User: The target is a BolA family transcriptional regulator from Gammaproteobacteria, possibly a single domain of it. Its site is a helical surface together with a strand and a loop. The binder is a nanobody, and both chains are numbered sequentially.

Target sequence: MLDKNIKKILEDNINEAVVEVTGDGSKYTVKIISDVFTGKSKLARHKIIYSYLNKYIQSGEIHALTIISMTKNEISDYS

Starting nanobody: QVQLVESGGGLVQPGGRLRLSCAASGFTSSINAMQWYRQSPGTERELVAAIFLLDGDIDYGDSVKGRFTISRDNAKTTVYLEMNSLKPEDTATYYCSAMRGLVDYWGRGTQVTVSS

Folding the sequences together gives this model.
Amino acid sequence: MLDKNIKKILEDNINEAVVEVTGDGSKYTVKIISDVFTGKSKLARHKIIYSYLNKYIQSGEIHALTIISMTKNEISDYS
Amino acid sequence: QVQLVESGGGLVQPGGRLRLSCAASGFTSSINAMQWYRQSPGTERELVAAIFLLDGDIDYGDSVKGRFTISRDNAKTTVYLEMNSLKPEDTATYYCSAMRGLVDYWGRGTQVTVSS
């Protein structure tokens, strides 16, 4: 149940994060909404998320990780 | 061991063009992103462009948007930076970087000088 562990870790460590994780046991996609990403590049956001998941990446339990990160303002693009 | 080798730097006049290349070797597992950074004397390294190898997304530094283009070859072994409309403030050492988790790999850098 690595997807549930990923969700819990990210929600516990990233302020006000709303996290959705999908995956096939090897490759995972993380959708995450948090205003801590405000003003941060996609690369900076990736490094924040990697800081909490690094042990799974290094062990190979996460073989590939796709990250979709956004602020609250970024999820409402209906203008 | 992972090696990143930059090439394509040089001296160019304002308004000119250059294409930088970064040849990557020694990768044994997934690389999340490859990037170009630059650094002028007395400054910190600045992100120029990043390409995310798993989904193809691209990110640019604000100062280069619309002028620089990052790309890669089909085999994902070489990353390029096309630099157009070059300005004196683009003068810097340009570094290729690759990221796997929190581990960053760096090339030696290539010098770009924009001067009349």

In the first trial, is binding impaired by changing the binder's Phe52 to Gln?

Advisor: All structures and outcomes here are computed predictions, not measurements. Yes, predicted binding is impaired, so the starting design remains the parent, the best design so far. In CDR2, Phe52 rests against target Lys42, Leu43 and His46, whereas the Gln variant has no reliable pose. A polar amide probably replaces that broad hydrophobic ring poorly.

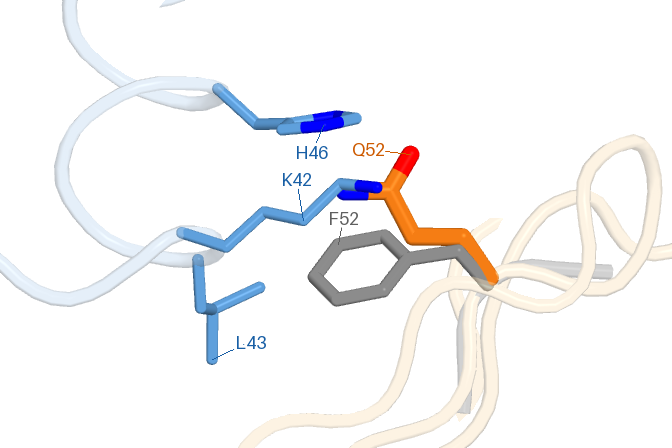
Phe52 to Gln overlaid on the parent's pose, with the old side chain gray, the new one orange, and target Lys42, Leu43 and His46 blue. The close-ups each come from a single predicted structure, whose polar contacts are dashed; the discussion ignores those that don't recur across predictions.

User: Which direction does affinity move with Met99 to Tyr?

Advisor: Sharply upward in the prediction, making this the parent. In CDR3, Met99 touches target Leu43, Lys47 and Tyr50, and Tyr keeps the latter two. The pose shifts: binder Ser29 gains a hydrogen bond to target Gln58, and binder Leu54 reaches target Tyr50 and Ile57. A rigid ring may seat better on this helix than flexible Met.

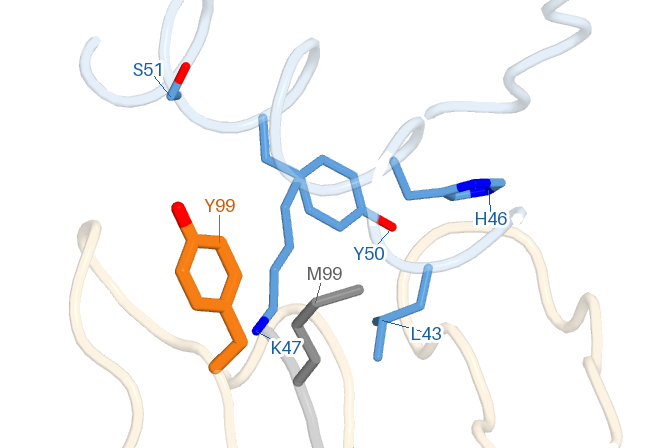
Met99 to Tyr, near target Leu43, Lys47 and Tyr50.

User: Characterise the effect of Asn32 to Lys with Tyr99 to Val.

Advisor: Very unfavourable: predicted binding suffers badly. In the parent, CDR1's Asn32 touches target Tyr50, and binder Tyr99 covers target Lys47 and Tyr50. The variant cannot be placed with confidence. Lost aromatic surface or the added charge could be responsible.

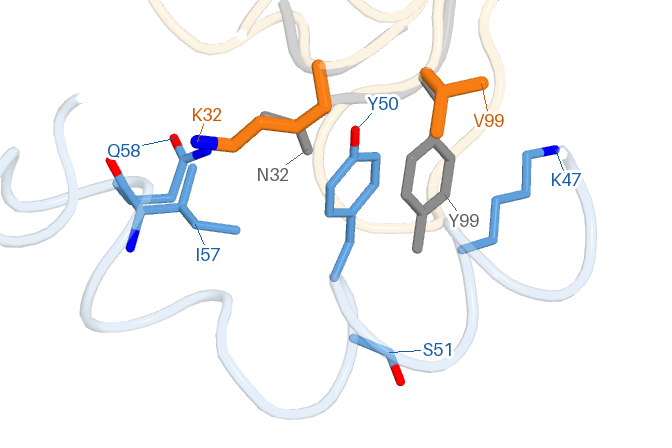
Asn32 to Lys and Tyr99 to Val on the parent's pose, near target Lys47 and Tyr50.

User: Is binding impaired by Asn32 to Thr?

Advisor: Not at all; predicted binding is enhanced, and the edit is kept. Thr retains the contact with target Tyr50 and adds Ile57, plausibly because its methyl group suits that hydrophobic patch. The hydrogen bond to target Gln58 passes from binder Ser29 to Ser30, and binder Leu54 leaves target Tyr50.

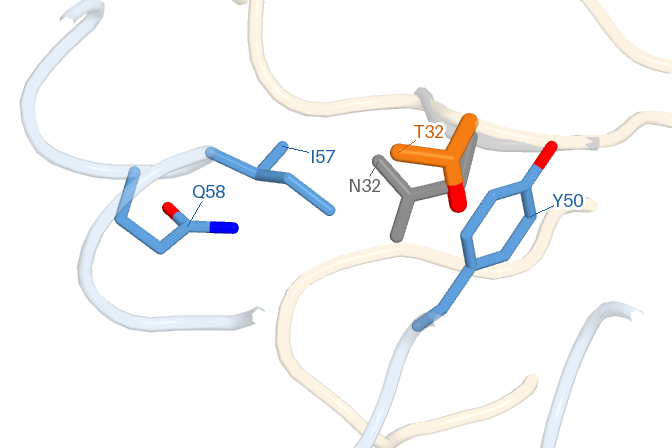
Asn32 to Thr, near target Tyr50, Ile57 and Gln58.

User: Which way does affinity move with Thr32 to Ala and Tyr99 to Gly?

Advisor: Steeply downward, as modelled. The edits cut back side chains that cover target Lys47, Tyr50 and Ile57, and no dependable pose emerges. Lost packing is the likely cause, though each edit's share is unknown.

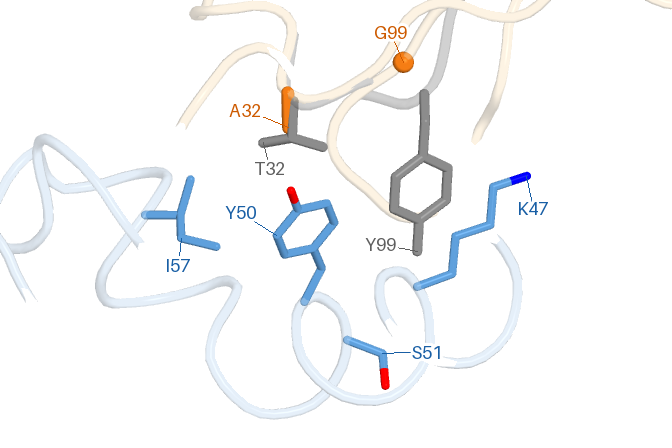
Thr32 to Ala and Tyr99 to Gly on the parent's pose, near target Lys47, Tyr50 and Ile57.

User: Characterise the effect of Asp57 to Glu.

Advisor: Unfavourable: computed binding suffers. In CDR2, Asp57 both lies against target Lys42 and forms a salt bridge with it. Glu keeps only the salt bridge, suggesting that the longer side chain pairs the charges but fits less snugly.

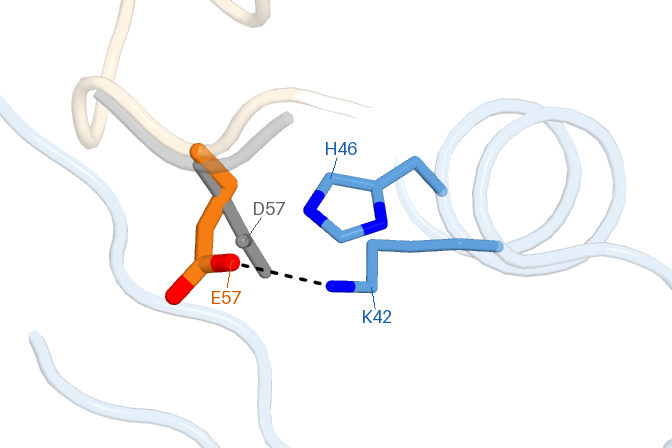
Asp57 to Glu, near target Lys42 and His46.

User: Is binding impaired by Asp55 to Ser with Leu102 to Thr?

Advisor: No, it is predicted to improve, and both edits join the parent. In CDR2, Ser55 keeps Asp's contact with target Thr66 but gives up hydrogen bonds to target His46 and the Ile67 backbone. In CDR3, Leu102 touches target Ser51 and Asn54, while Thr touches only Ser51. Binder Asp57 also stops packing against target Lys42. These losses don't explain the gain, and neither edit can be credited alone.

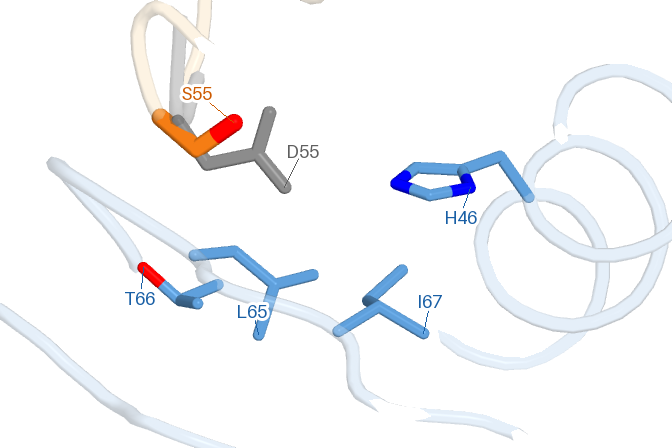
Asp55 to Ser, near target His46, Thr66 and Ile67.

User: Where does affinity go with Ser30 to Arg and Ser55 to Leu?

Advisor: Far downward in the prediction. Arg30 in CDR1 still hydrogen-bonds to target Gln58, now through its backbone, and also bonds to the backbone of target Ile62 and His63. Leu55 stays on target Thr66. Despite further new contacts elsewhere, binder Leu54 loses target Ala64 and its backbone hydrogen bond with target Leu65. That looser hold on the strand may outweigh the gains.

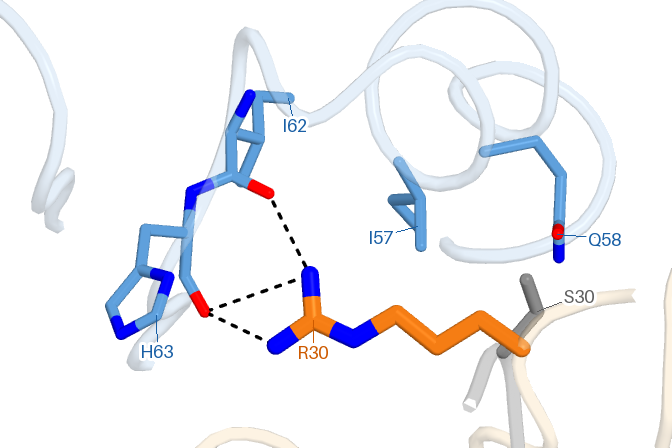
Ser30 to Arg, near target Gln58, Ile62 and His63.

User: Characterise the effect of Ala33 to Leu with Ser55 to Arg.

Advisor: Strongly unfavourable for modelled binding. CDR1's Ala33 only grazes target Leu43, while Leu presses against Leu43 and Lys47. Arg55 adds a hydrogen bond to the existing contact with target Thr66. Binder Leu54, however, trades target Ala64 for Tyr50, so the added bulk may be nudging CDR2 out of place.

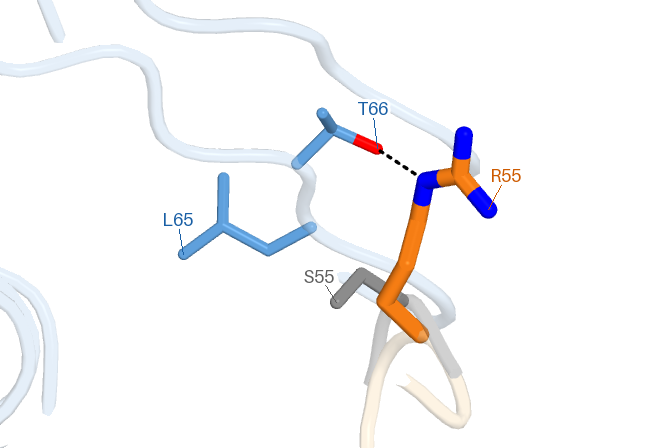
Ser55 to Arg, near target Leu65 and Thr66.

User: Is binding impaired by Ser30 to Asp with Ser55 to Gly?

Advisor: Yes, severely, according to the prediction. Asp30 touches target Gln58 without Ser's hydrogen bond. Gly55 exchanges the contact with target Thr66 for a backbone hydrogen bond with target Leu65, and binder Asp57 settles back against target Lys42. Asp's lack of a side-chain donor or Gly's flexibility could account for the drop.

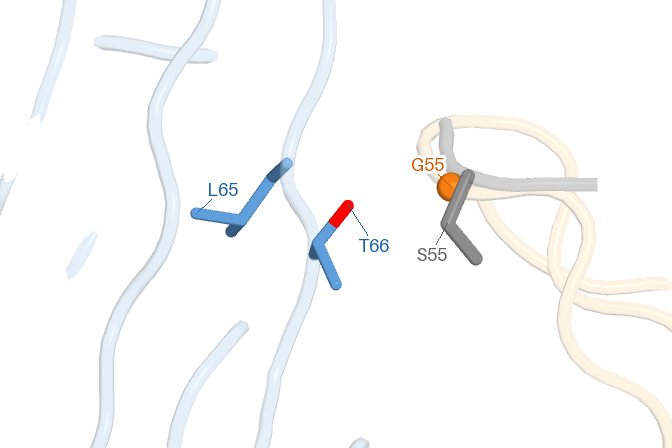
Ser55 to Gly, near target Leu65 and Thr66.

User: Which direction does affinity move with Tyr99 to Arg?

Advisor: Predicted affinity falls a long way. The ring lying on target Lys47 and Tyr50 is gone, and the variant finds no convincing pose. Arg probably fits that surface poorly while bringing a positive charge close to the lysine.

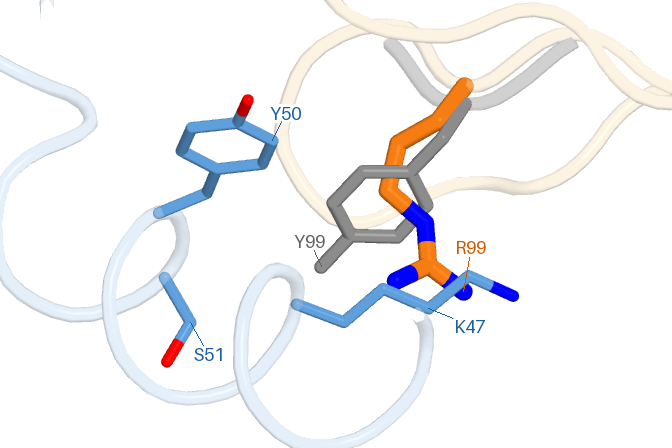
Tyr99 to Arg on the parent's pose, near target Lys47, Tyr50 and Ser51.

User: Characterise the effect of Phe52 to Thr.

Advisor: Unfavourable: binding is expected to weaken. Phe spans target Lys42, Leu43 and His46, but Thr reaches only His46. Binder Gln35, Ala50 and Leu54 pick up target Lys47, Leu43 and Tyr50 respectively, apparently without making up for the ring.

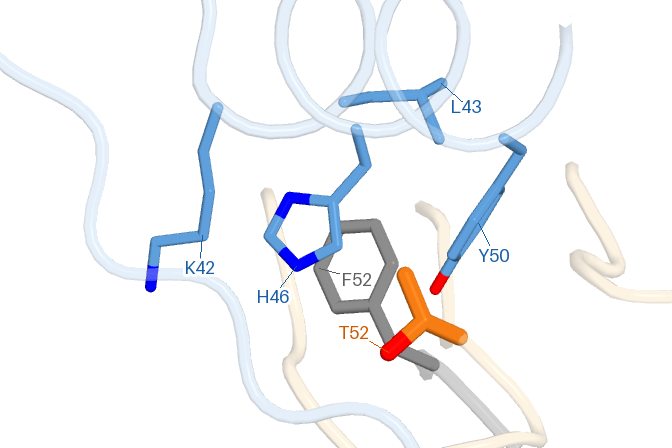
Phe52 to Thr, near target Lys42, Leu43 and His46.

User: Is binding impaired by Gln35 to Val with Leu54 to Tyr?

Advisor: Yes, predicted binding is greatly impaired. In CDR1, Val35 touches target Leu43 as Gln does. In CDR2, Leu54 nestles among target Ile57, Ala64 and Leu65 and pairs with the Leu65 backbone, whereas Tyr lies on His63 and Ala64 without that bond. Binder Thr32 and Tyr99 gain target His46, but binder Ser30, Thr32 and Ser55 lose target Gln58, Ile57 and Thr66 respectively. The ring may be too large here, though its effect is not isolated.

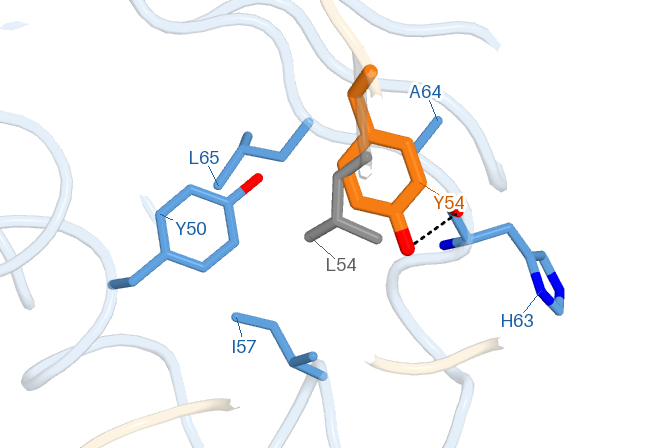
Leu54 to Tyr, near target Ile57, His63, Ala64 and Leu65.

User: Which way does affinity move with Phe52 to Ile and Asp59 to Glu?

Advisor: Sharply downward, as computed. Ile52 keeps target Leu43 and His46 but swaps Lys42 for Tyr50. Also in CDR2, Glu59 keeps Asp's contact with target Lys42, adding Ser41 and hydrogen bonds to the backbone of Lys42 and Leu43. Meanwhile, binder Leu54 and Ser55 lose target Ala64 and Thr66, again suggesting that gains elsewhere cannot replace the strand contacts.

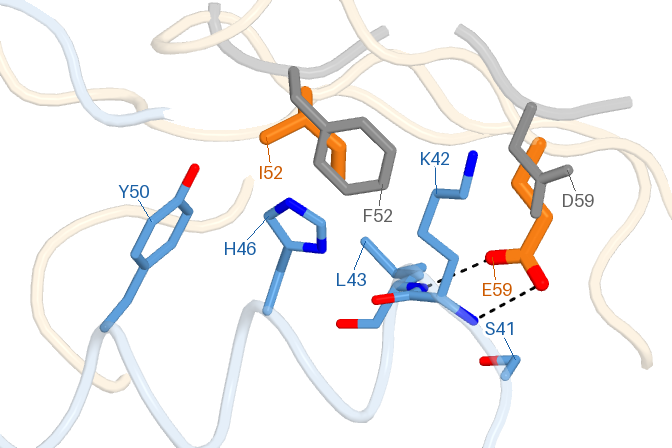
Phe52 to Ile and Asp59 to Glu, near target Ser41, Lys42, Leu43, His46 and Tyr50.

User: Characterise the effect of Tyr99 to Trp.

Advisor: Very unfavourable: modelled binding suffers heavily. Trp covers target Lys47 and Tyr50 just as Tyr does, but its neighbours rearrange. Some contacts appear, including a hydrogen bond from binder Gln35 to target Lys47, while binder Thr32, Gln35 and Phe52 lose target Ile57, Leu43 and Lys42 respectively. The larger ring seems to disturb the surrounding fit.

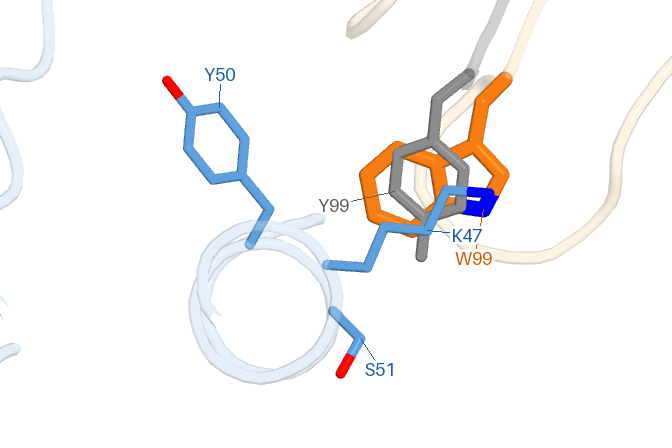
Tyr99 to Trp, near target Lys47, Tyr50 and Ser51.

User: Is binding impaired by Thr102 to Gly with Asp104 to Leu?

Advisor: Yes, the predicted loss is large. In the parent's CDR3, Thr102 touches target Ser51 and Asp104 forms a salt bridge with target Lys47. The variant has no trustworthy pose. Leu cannot pair with the lysine's charge and Gly may loosen the loop, so either could matter.

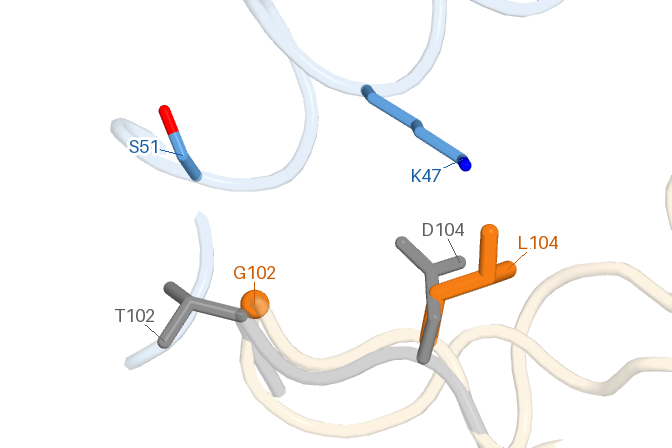
Thr102 to Gly and Asp104 to Leu on the parent's pose, near target Lys47 and Ser51.

User: Which direction does affinity move with Leu54 to Ile?

Advisor: Steeply downward in the prediction. Leu fits against target Ile57, Ala64 and Leu65 with a backbone hydrogen bond to Leu65, while the Ile variant's placement is uncertain. Ile is the same size but branches next to the backbone, which may hinder that packing and pairing.

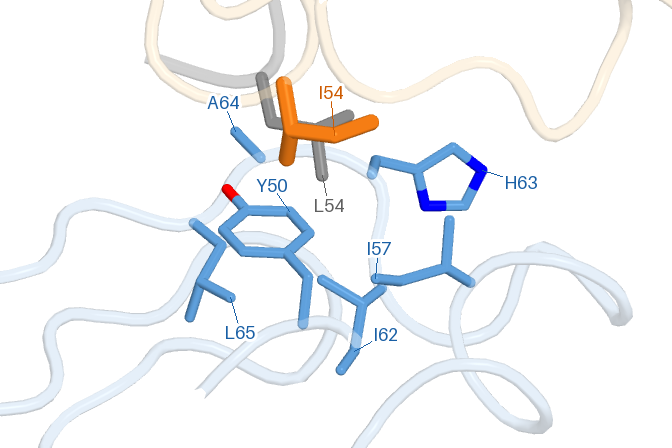
Leu54 to Ile on the parent's pose, near target Ile57, Ala64 and Leu65.

User: Which design is best overall?

Advisor: The one carrying Asn32 to Thr, Asp55 to Ser, Met99 to Tyr and Leu102 to Thr. It is predicted to bind far better than the start, with a confidently modelled interface.

Its sequence: QVQLVESGGGLVQPGGRLRLSCAASGFTSSITAMQWYRQSPGTERELVAAIFLLSGDIDYGDSVKGRFTISRDNAKTTVYLEMNSLKPEDTATYYCSAYRGTVDYWGRGTQVTVSS

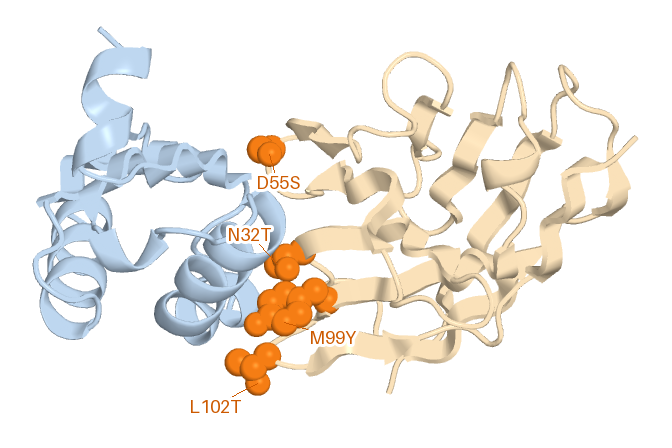
The whole final complex, with the target pale blue, the binder pale orange and the side chains that differ from the start as orange spheres.

User: What does this target want from a binder?

Advisor: On the helical surface, the predictions favour well-sized rings: binder Tyr99 on target Lys47 and Tyr50, and binder Phe52 across target Lys42, Leu43 and His46. At the strand, they favour binder Leu54, fitted among target Ile57, Ala64 and Leu65 with its backbone paired to Leu65.

Around these, they favour small hydroxyl side chains. Binder Thr32 meets target Tyr50 and Ile57, while binder Ser30, Ser55 and Thr102 meet target Gln58, Thr66 and Ser51, though the evidence for those three comes only from paired edits. Short acids appear to suit the lysines, with binder Asp57 and Asp59 near target Lys42 and binder Asp104 at target Lys47.

The predictions argue against smaller or polar residues at binder position 52, Trp or Arg at 99, Ile at 54, and probably bulk at 55. They favour preserving the fit on both helix and strand over simply adding contacts.